# Two Helices on a Charged Strand Surface: A Mutant-by-Mutant Talk

We began with a phenylalanine, the only one in the target, sitting beside a proline at the edge of a surface crowded with charge. The target was the ribosomal subunit interface protein from Pseudomonadota, or possibly one domain of it, and its family is known for binding the small ribosomal subunit.

Target sequence: MQVQLNTDKSIVGSPGLQQHVQQLLEHELKHLAKEITRIEVHLNDESSSRSGADDKRCLLEARVAKMQPFSAEHRASSIDLAINGAAEQLSRAVKSALEKTDTAAKRAVSIKHMDHGQAPE

Starting binder, 73 residues: EEEIRAAMQRELNELWNEFNPRIDLLEALLEAGDGDLEAVYRRYKRLKKEKMRRMFAIHDKYKRLLEAARAAA

A model of the two together, with the target as the first chain:
Amino acid sequence: MQVQLNTDKSIVGSPGLQQHVQQLLEHELKHLAKEITRIEVHLNDESSSRSGADDKRCLLEARVAKMQPFSAEHRASSIDLAINGAAEQLSRAVKSALEKTDTAAKRAVSIKHMDHGQAPE
Amino acid sequence: EEEIRAAMQRELNELWNEFNPRIDLLEALLEAGDGDLEAVYRRYKRLKKEKMRRMFAIHDKYKRLLEAARAAA
Repeated sequence: MQVQLNTDKSIVGSPGLQQHVQQLLEHELKHLAKEITRIEVHLNDESSSRSGADDKRCLLEARVAKMQPFSAEHRASSIDLAINGAAEQLSRAVKSALEKTDTAAKRAVSIKHMDHGQAPE
Repeated sequence: EEEIRAAMQRELNELWNEFNPRIDLLEALLEAGDGDLEAVYRRYKRLKKEKMRRMFAIHDKYKRLLEAARAAA
């Protein structure tokens, strides 16, 4: 799983931040690591335009093989919390789409057997 | 709620269909080291920045629509 980090002016990008984000996402998304080929991570600090505690923002764009990309976004009080929240939303979206695709593939295979899939969905 | 999420997905898909093939081509040129790499890199950065701006705007729009729908229920 390749991780690409992009930050705005308010967050300084560095090799250390890149590694931290990579490790965090690899941990949070380890159950989907075979399906996700690439994640683009966008980190913003909105403290200048947004009052309150939840001024960190993470947007994820995930590429999954043979599918359209997925996107998730979360705001939180820290960068780590924003990433974790977005990753949880992304995980749910990818799992749901994989289940639908798996169902369609099973139906295509079972046409030769005239109706139902042979494995649980 | 489901209608709002479907509309969001359609906007995201349209954005990705518009930007991602061009971004992917530019990445391949950069990785191969072919062509005018300085110009390719500038165009690559510009397209990624615009895509990111639009993705944030789409998420903001639909988060507000979802919040409004929940408040009305």

That phenylalanine was target F70. Around it, the target's strands offered basic R38, R57 and R63, acidic E40, E61 and E73, and greasy L59. The binder answered with two helices. On helix 1, W16 rested on target E61, P69, F70 and S71, while D24 and E27 paired with R63 and R38. On helix 2, K51 bridged E40 and E61.

The structures and the outcomes were all computed, not measured: a structure prediction model judged each interface, and each effect came from comparing those judgments. Each mutant was built on the best design so far, which I call the reference.

## Mutant 1: Y44W, M55R, D60E

All three swaps fell on the binder's helix 2. Y44 only grazed target Q4, M55 lay against L59 and E61, and D60 formed salt bridges with R57 and R75.

Against the reference, the triple swap likely lost on binding, and by a wide margin. The model could not place the new side chains reliably, so there were no new contacts to read. One plausible factor was M55R, which put a charge where a greasy side chain had covered L59. The starting design stayed the reference.

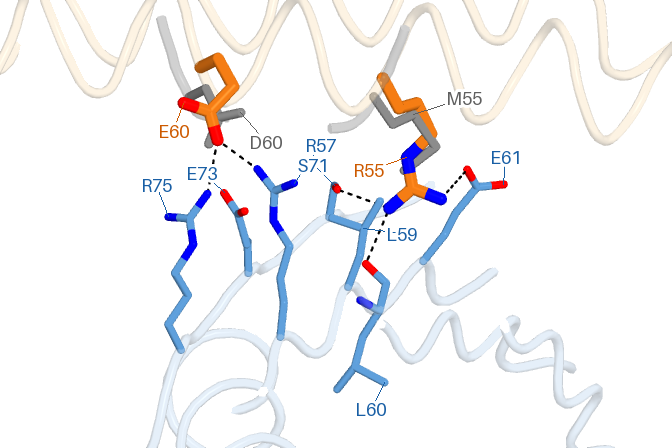
Close-up of M55R and D60E, with the old side chains gray, the new ones orange and target residues including R57, L59, E61 and R75 blue. Dashes in these pictures mark polar contacts in a single prediction; some don't hold up in repeat predictions, and the text doesn't count them.

## Mutant 2: W16F, K48M, M52V, F56L

W16 covered the proline-phenylalanine corner. K48 hydrogen-bonded to target Q4 but sat near the like charge of R38. M52 packed on H42, and F56 covered H42, N44, R57 and L59, with its backbone hydrogen-bonded to R57.

For this four-swap variant, we'd expect binding to be stronger than the reference's. F16 kept E61 and P69, M48 and V52 both met H42, and L56 held R57 and L59. Elsewhere, L12 gained S71 while H59 lost L59. Removing the lysine's charge near R38 may have helped, but the swaps came together and none can claim the credit. This mutant became the reference.

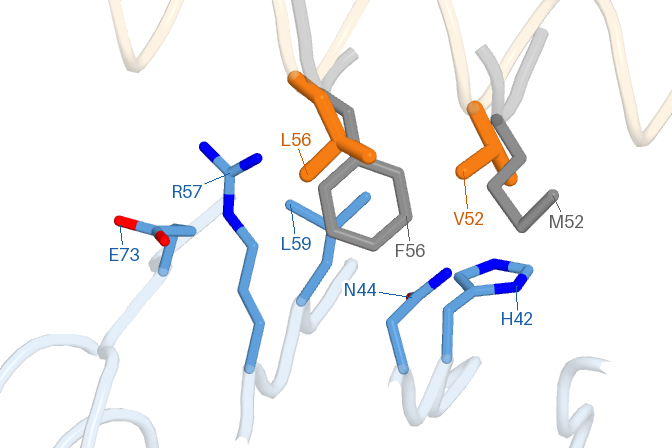
Close-up of F56L and M52V beside target H42, N44, R57, L59 and E73.

## Mutant 3: Q9H, E27R, L56Q

The Q9 side chain hydrogen-bonded to the backbone of P69. E27 paired with R38, though E40 was uncomfortably near, and L56 packed on R57 and L59.

The model suggested that the three swaps left affinity for the target about where it was. H9 lost its steady contact. R27 switched partners, pairing with E40 while crowding R38 and R63. Q56 hydrogen-bonded to N44, and its backbone did so to R57. Perhaps the new polar contacts offset the losses. The reference did not change.

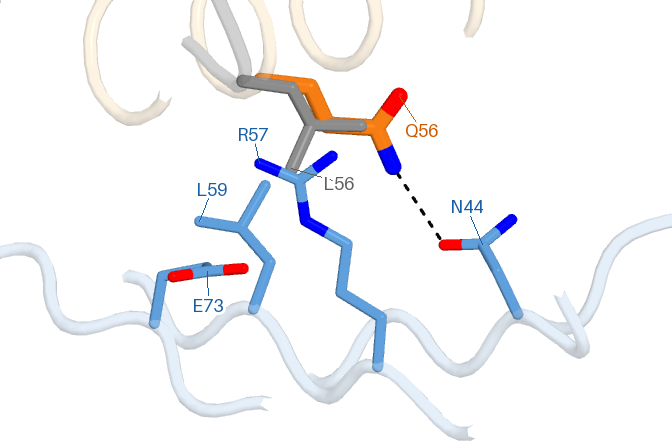
Close-up of L56Q with target N44, R57, L59 and E73.

## Mutant 4: L12F, D34E, A73Q

Of these three binder positions, only L12 touched the target, packing on S71. D34 sat in the loop between the helices and A73 at the chain's end.

In the model's evaluation, this binder bound more strongly than the reference. F12 still packed on S71, E34 and Q73 touched nothing, and D60 lost its salt bridge with R75. The larger aromatic ring at 12 may have filled space better, but it was never tested alone. All three swaps were carried forward in a new reference.

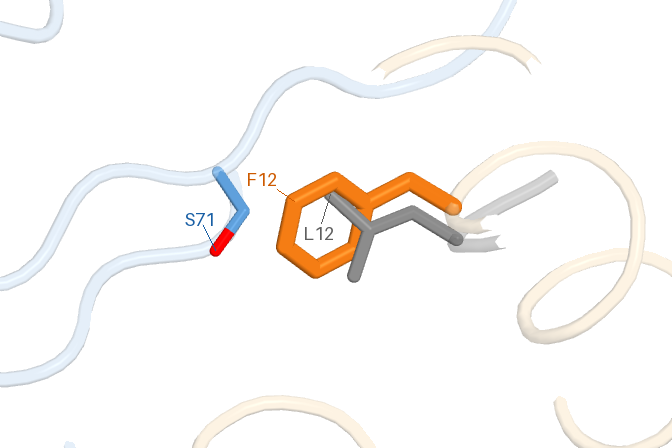
Close-up of L12F against target S71.

## Mutant 5: K63R

K63, on helix 2, made a salt bridge with target E73, and its side chain also hydrogen-bonded to that residue's backbone.

The K63R variant's predicted affinity probably stayed level with the reference. R63 kept the salt bridge, lost the backbone hydrogen bond and came close to R75, a like charge. Keeping the positive charge opposite E73 was probably what mattered. The reference stood.

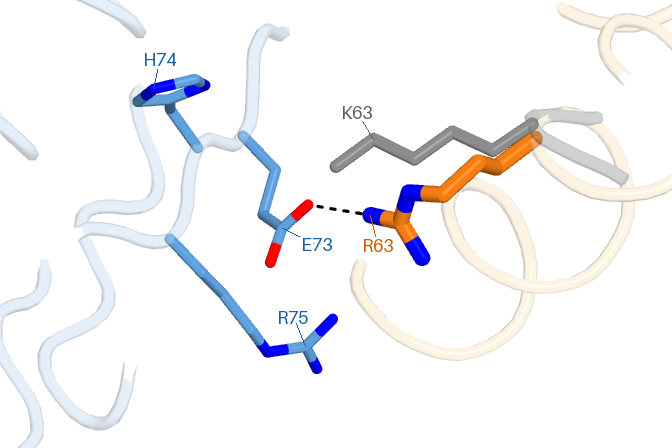
Close-up of K63R near target E73, H74 and R75.

## Mutant 6: F12M, E27Y, K51W

Here F12 packed on S71, E27 paired with R38, and K51 held both E40 and E61.

Against the reference, this trio likely lost on binding, and heavily. No trustworthy placement emerged for the new residues. Tryptophan carries no positive charge to satisfy the two glutamates, which may explain part of the drop, but the swaps were not separated. The reference was kept.

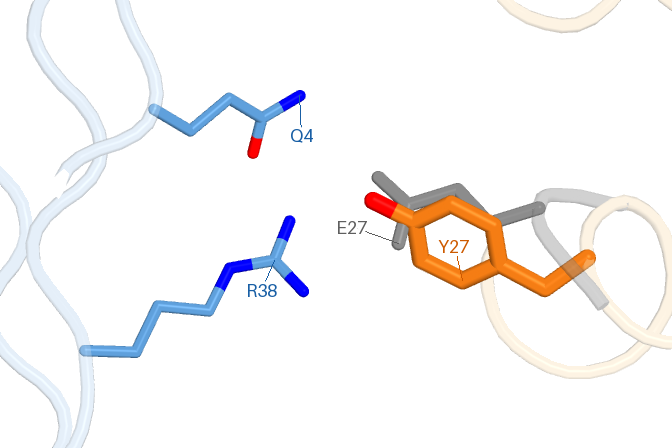
Close-up of E27Y, the variant laid onto the earlier design's pose, with target Q4 and R38.

## Mutant 7: N20Y

N20 faced the target from helix 1, with a single hydrogen bond to E61.

For N20Y, we'd expect binding to be weaker than the reference's. Yet Y20 kept that bond and added packing on E61, R63 and P69. The cost seemed to lie elsewhere: Q9 traded F70 for Q68, and M48 let go of H42, even as K51 and M55 packed on E61. The bulky ring may have disturbed its neighbors. With only one swap, the predicted loss belonged to N20Y, and the reference remained.

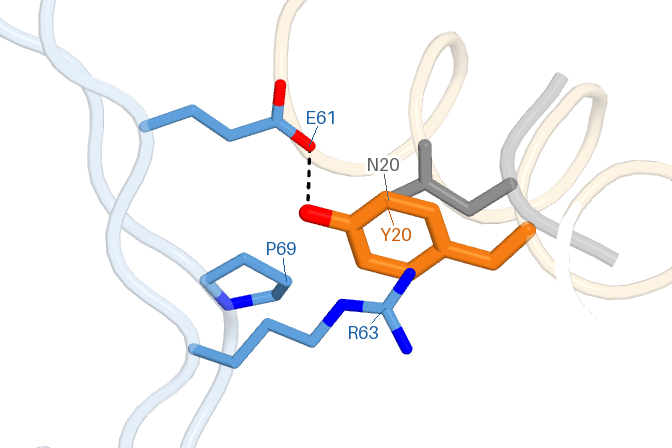
Close-up of N20Y with target E61, R63 and P69.

## Mutant 8: E27Q

E27 was back, this time by itself. Its salt bridge with R38 came at the price of sitting near E40.

The model suggested that E27Q left affinity roughly where it was. Q27 hydrogen-bonded to R38 instead, while K63 now sat close to R75. Losing the salt bridge may have been balanced by losing the repulsion from E40. The reference was unchanged.

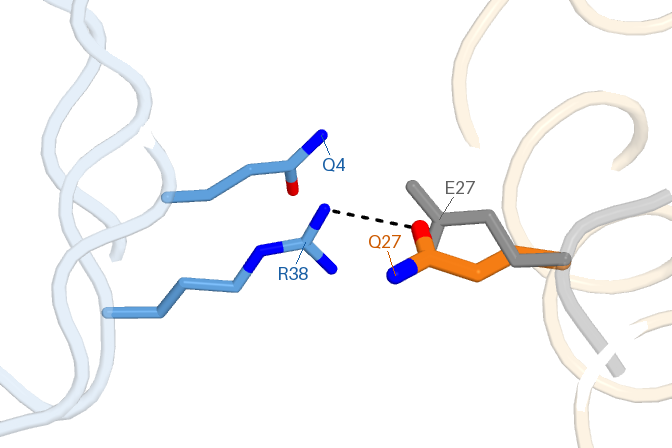
Close-up of E27Q beside target Q4 and R38.

## Mutant 9: N20Q, K51Y, K63E

All three binder residues engaged acidic target residues: N20 hydrogen-bonded to E61, K51 bridged E40 and E61, and K63 paired with E73.

In the model's evaluation, this binder bound far more weakly than the reference. The new side chains had no dependable positions. Two positive charges facing glutamates were gone, and K63E put a negative one opposite E73, a likely source of repulsion. The reference held.

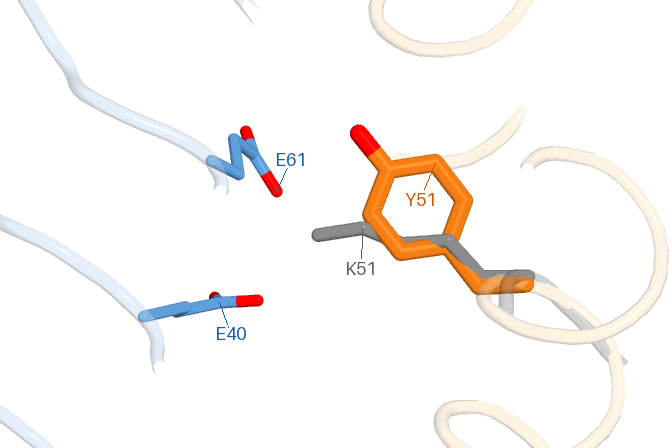
Close-up of K51Y, the variant laid onto the earlier design's pose, with target E40 and E61.

## Mutant 10: N20R, L26F, E31A

N20 made its usual hydrogen bond to E61, while L26 and E31, also on helix 1, had no steady contact with the target.

This variant's predicted affinity probably sank below the reference's. R20 lost the bond to E61 and lay against R63, a like charge, while Q9 picked up Q68. F26 and A31 still touched nothing. Repulsion between the two arginines was the simplest reading, though the other swaps could have contributed. The reference stayed put.

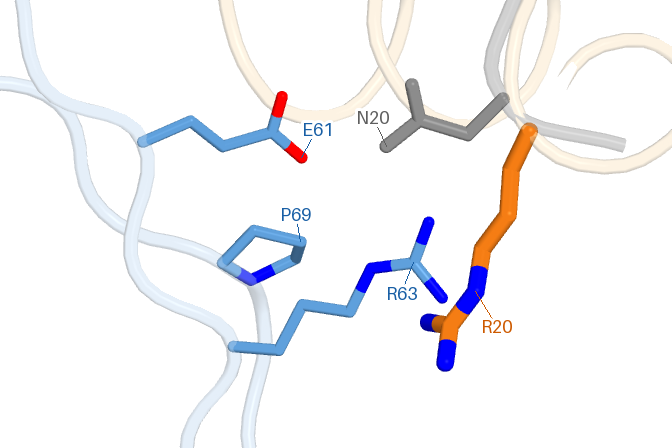
Close-up of N20R with target E61, R63 and P69.

## Mutant 11: A69F

A69 lay near the end of helix 2, out of the target's reach.

Against the reference, A69F likely won on binding. F69 touched nothing on the target either, so the contacts did not explain the gain. An effect within the binder itself was possible, but nothing in the modelled interface could confirm it. A69F was carried forward into a new reference.

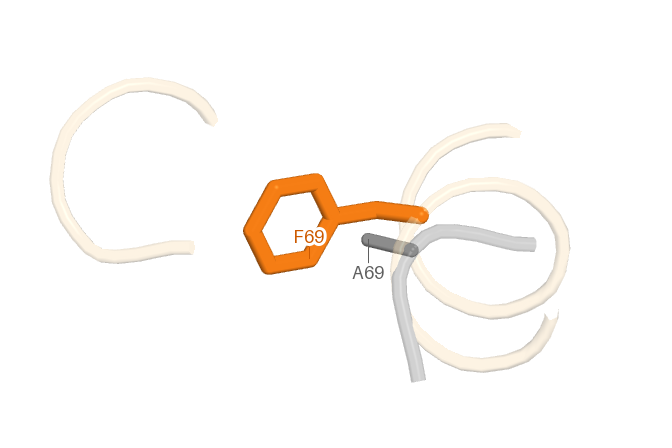
Close-up of A69F, where no target residue is close enough to be drawn.

## Mutant 12: Q9N, N13H, E27F, L56I

Q9 reached the backbone of P69 and packed on F70. N13 packed on Q68, E27 paired with R38, and L56 covered R57 and L59.

For this variant, we'd expect binding to be weaker than the reference's. N9 and F27 had no steady contact, H13 kept Q68, and I56 kept only R57. D60 also drifted near E73, a like charge. Asparagine is shorter than glutamine and phenylalanine cannot form a salt bridge with arginine, so lost contacts were a reasonable explanation, shared among the swaps. The reference was retained.

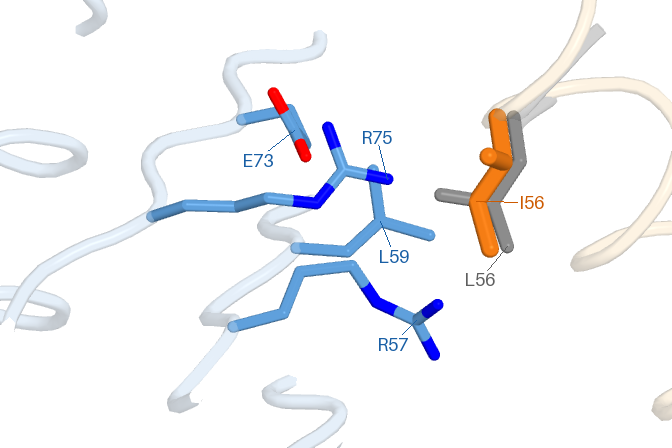
Close-up of L56I with target R57, L59, E73 and R75.

## Mutant 13: E67R

E67, on helix 2, made no steady contact with the target.

The model suggested that E67R left affinity about where it was. R67 found no contact either. Even a full reversal of charge seemed to matter little this far from the target. The reference did not move.

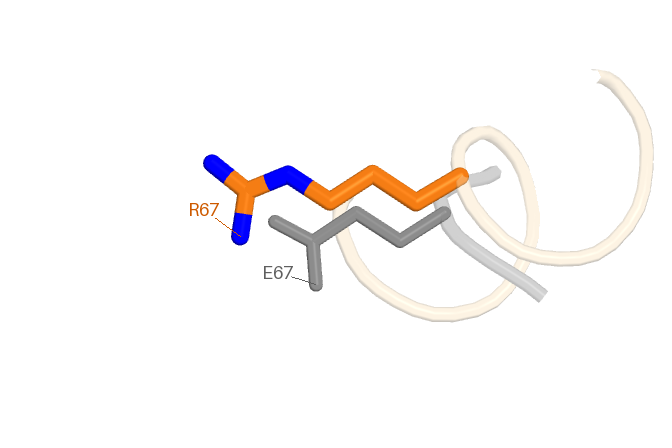
Close-up of E67R, with no target residue near enough to be drawn.

## Mutant 14: E27D, M48R, K51F

E27 paired with R38, M48 packed on E40 and H42, and K51 bridged E40 and E61.

In the model's evaluation, this binder bound far more weakly than the reference. None of the three new side chains could be placed with confidence. Phenylalanine could not replace the lysine's charge between two glutamates, a likely contributor, though the swaps came as a set. The reference survived.

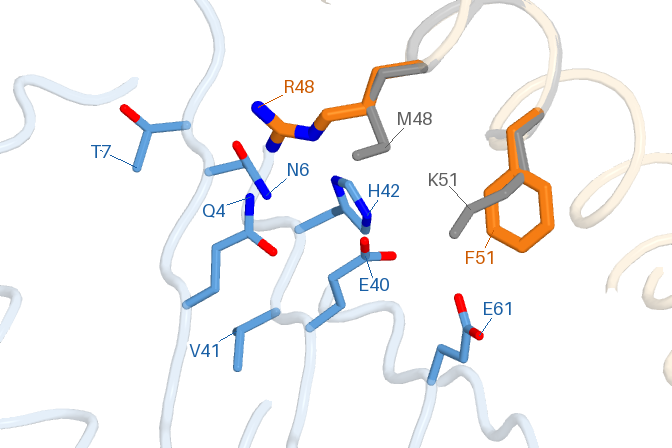
Close-up of M48R and K51F, the variant laid onto the earlier design's pose, with target residues including Q4, E40, H42 and E61.

## Mutant 15: F12Y, E27L, K51M, V52T

F12 packed on S71, E27 paired with R38, K51 held E40 and E61, and V52 lay against H42 and L59.

This variant's predicted affinity probably sank far below the reference's. The model gave no reliable position for any of the four. E27L and K51M removed two charges that had partners on the target, which probably hurt, but no single swap could be blamed. The reference was kept.

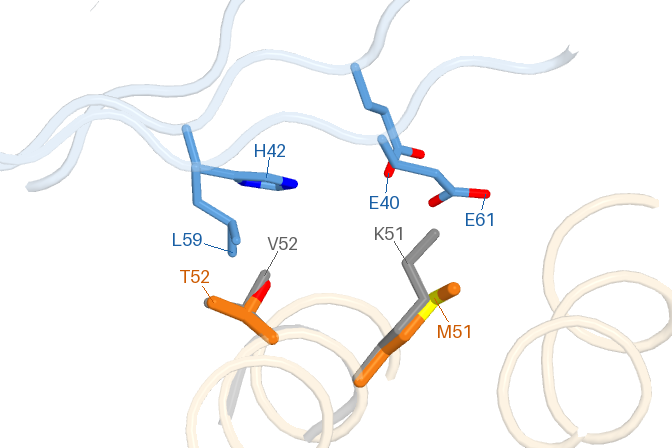
Close-up of V52T and K51M, the variant laid onto the earlier design's pose, with target E40, H42, L59 and E61.

## Mutant 16: F12M, E27V, L56I, H59E

F12, E27 and L56 had their familiar partners: S71, R38, and the pair R57 and L59. H59 hydrogen-bonded to S71 and packed on S71, A72 and E73.

Against the reference, the four swaps likely lost on binding, again by a wide margin. Their new positions were too uncertain to interpret. H59E would have brought a negative charge toward E73, a plausible problem among several. The reference stood.

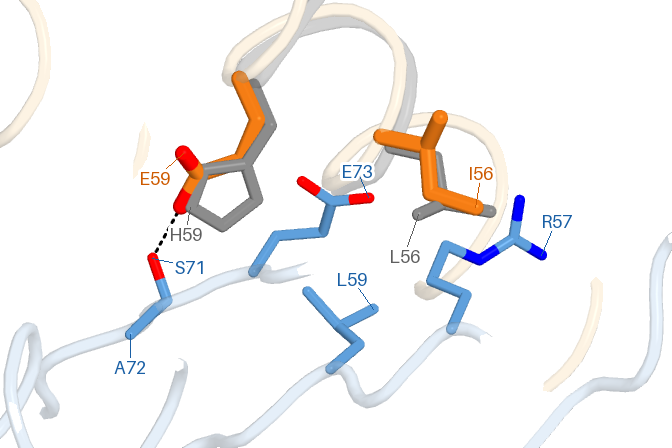
Close-up of H59E and L56I with target R57, L59, S71, A72 and E73.

## Mutant 17: E2A, N20Y, Y44H

E2 touched nothing. N20 hydrogen-bonded to E61, and Y44 now did the same with Q4.

For this variant, we'd expect binding to be much weaker than the reference's. Y20 again kept its bond to E61 and packed on E61, R63 and P69. K51 and M55 packed on E61, M48 lost H42, and H44 lost Q4. The tyrosine at 20 had looked unfavorable alone, and the lost contact at 44 may have deepened the deficit. The reference remained.

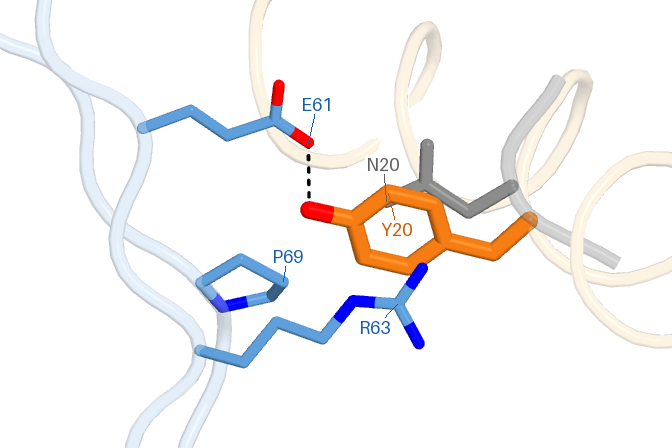
Close-up of N20Y with target E61, R63 and P69.

## Mutant 18: F16M, E27I, L56V, H59F

F16 packed on E61 and P69, E27 paired with R38, L56 covered R57 and L59, and H59 bonded to S71 while packing on S71, A72 and E73.

The model suggested that these swaps left affinity far lower than before. M16 kept its contacts and F59 even added L59, but F59 lost the hydrogen bond to S71. I27 scarcely met Q4 and R38, V56 kept only R57, and Q9 lost F70. D24 gained a salt bridge with R38, while D60 neared E73. Greasy side chains could not replace the polar pairings, which may account for some of the loss. The reference was unchanged.

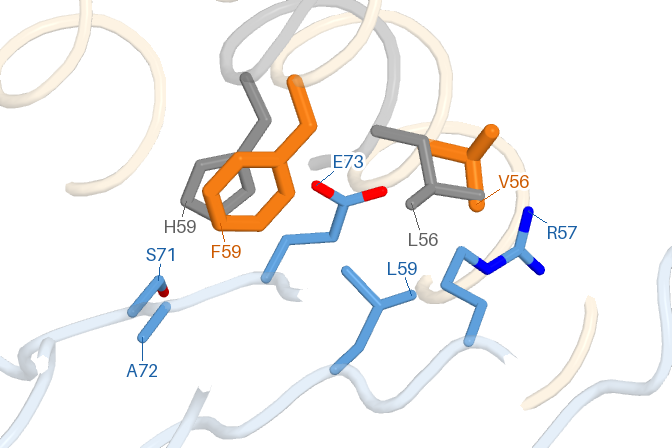
Close-up of H59F and L56V with target R57, L59, S71, A72 and E73.

## Mutant 19: E14V

E14 sat on helix 1 without touching the target.

In the model's evaluation, this binder bound about as strongly as the reference. V14 made no contact, and the only change was that E27 no longer sat so near E40. Position 14 seemed to lie outside the working interface. The reference stayed as it was.

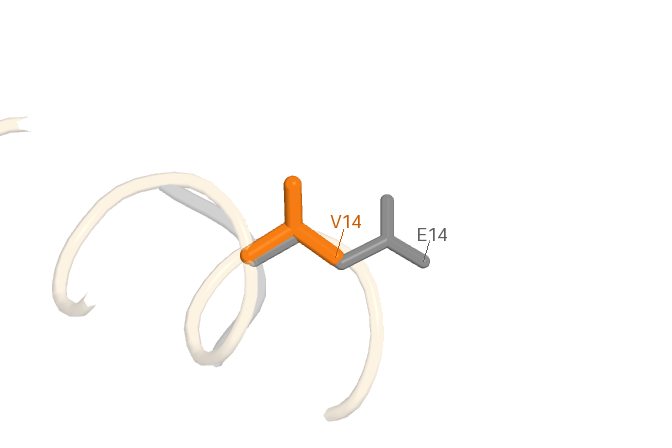
Close-up of E14V, where no target residue is close enough to be drawn.

## What this target wants from a binder

With the last mutant judged, the overall best was the reference set by A69F. It also carried W16F, K48M, M52V, F56L, L12F, D34E and A73Q, and it was predicted to bind far more strongly than the start.

Final binder: EEEIRAAMQREFNELFNEFNPRIDLLEALLEAGEGDLEAVYRRYKRLMKEKVRRMLAIHDKYKRLLEAFRAAQ

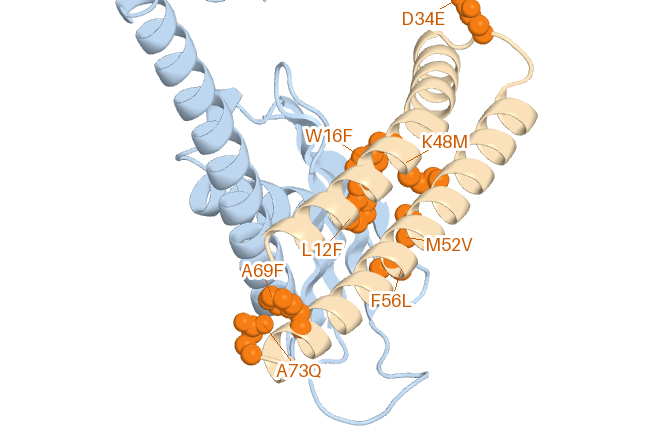
The whole final complex, with the target pale blue, the binder pale orange and the side chains that differ from the start shown as orange spheres.

The predictions favor matching the target's charges first. Position 51 wants a positive side chain between E40 and E61: every uncharged replacement came in a group that fell far behind, though never alone. Position 63 accepts lysine or arginine opposite E73, and a glutamate there, tried only in a losing group, is best avoided. Position 27 favors a polar partner for R38. Glutamine served about as well as glutamate, while greasy replacements appeared only in losing groups.

Next comes fit. Position 20 favors small asparagine: tyrosine lost on its own, and arginine and glutamine lost in company. Phenylalanine at 12 and 16, methionine at 48 and valine at 52 all arrived in winning groups, so their individual worth is unproven. At 56, leucine looks sound and glutamine was tolerated in a mixed group, but isoleucine and valine appeared only in losing ones. Histidine at 59 and tyrosine at 44 are worth keeping, since their replacements also came only with losses.

Finally, positions away from the target deserve a look. Changes at 14 and 67 did little, yet A69F was predicted to help without touching the target, a reminder that contacts alone do not tell the whole story.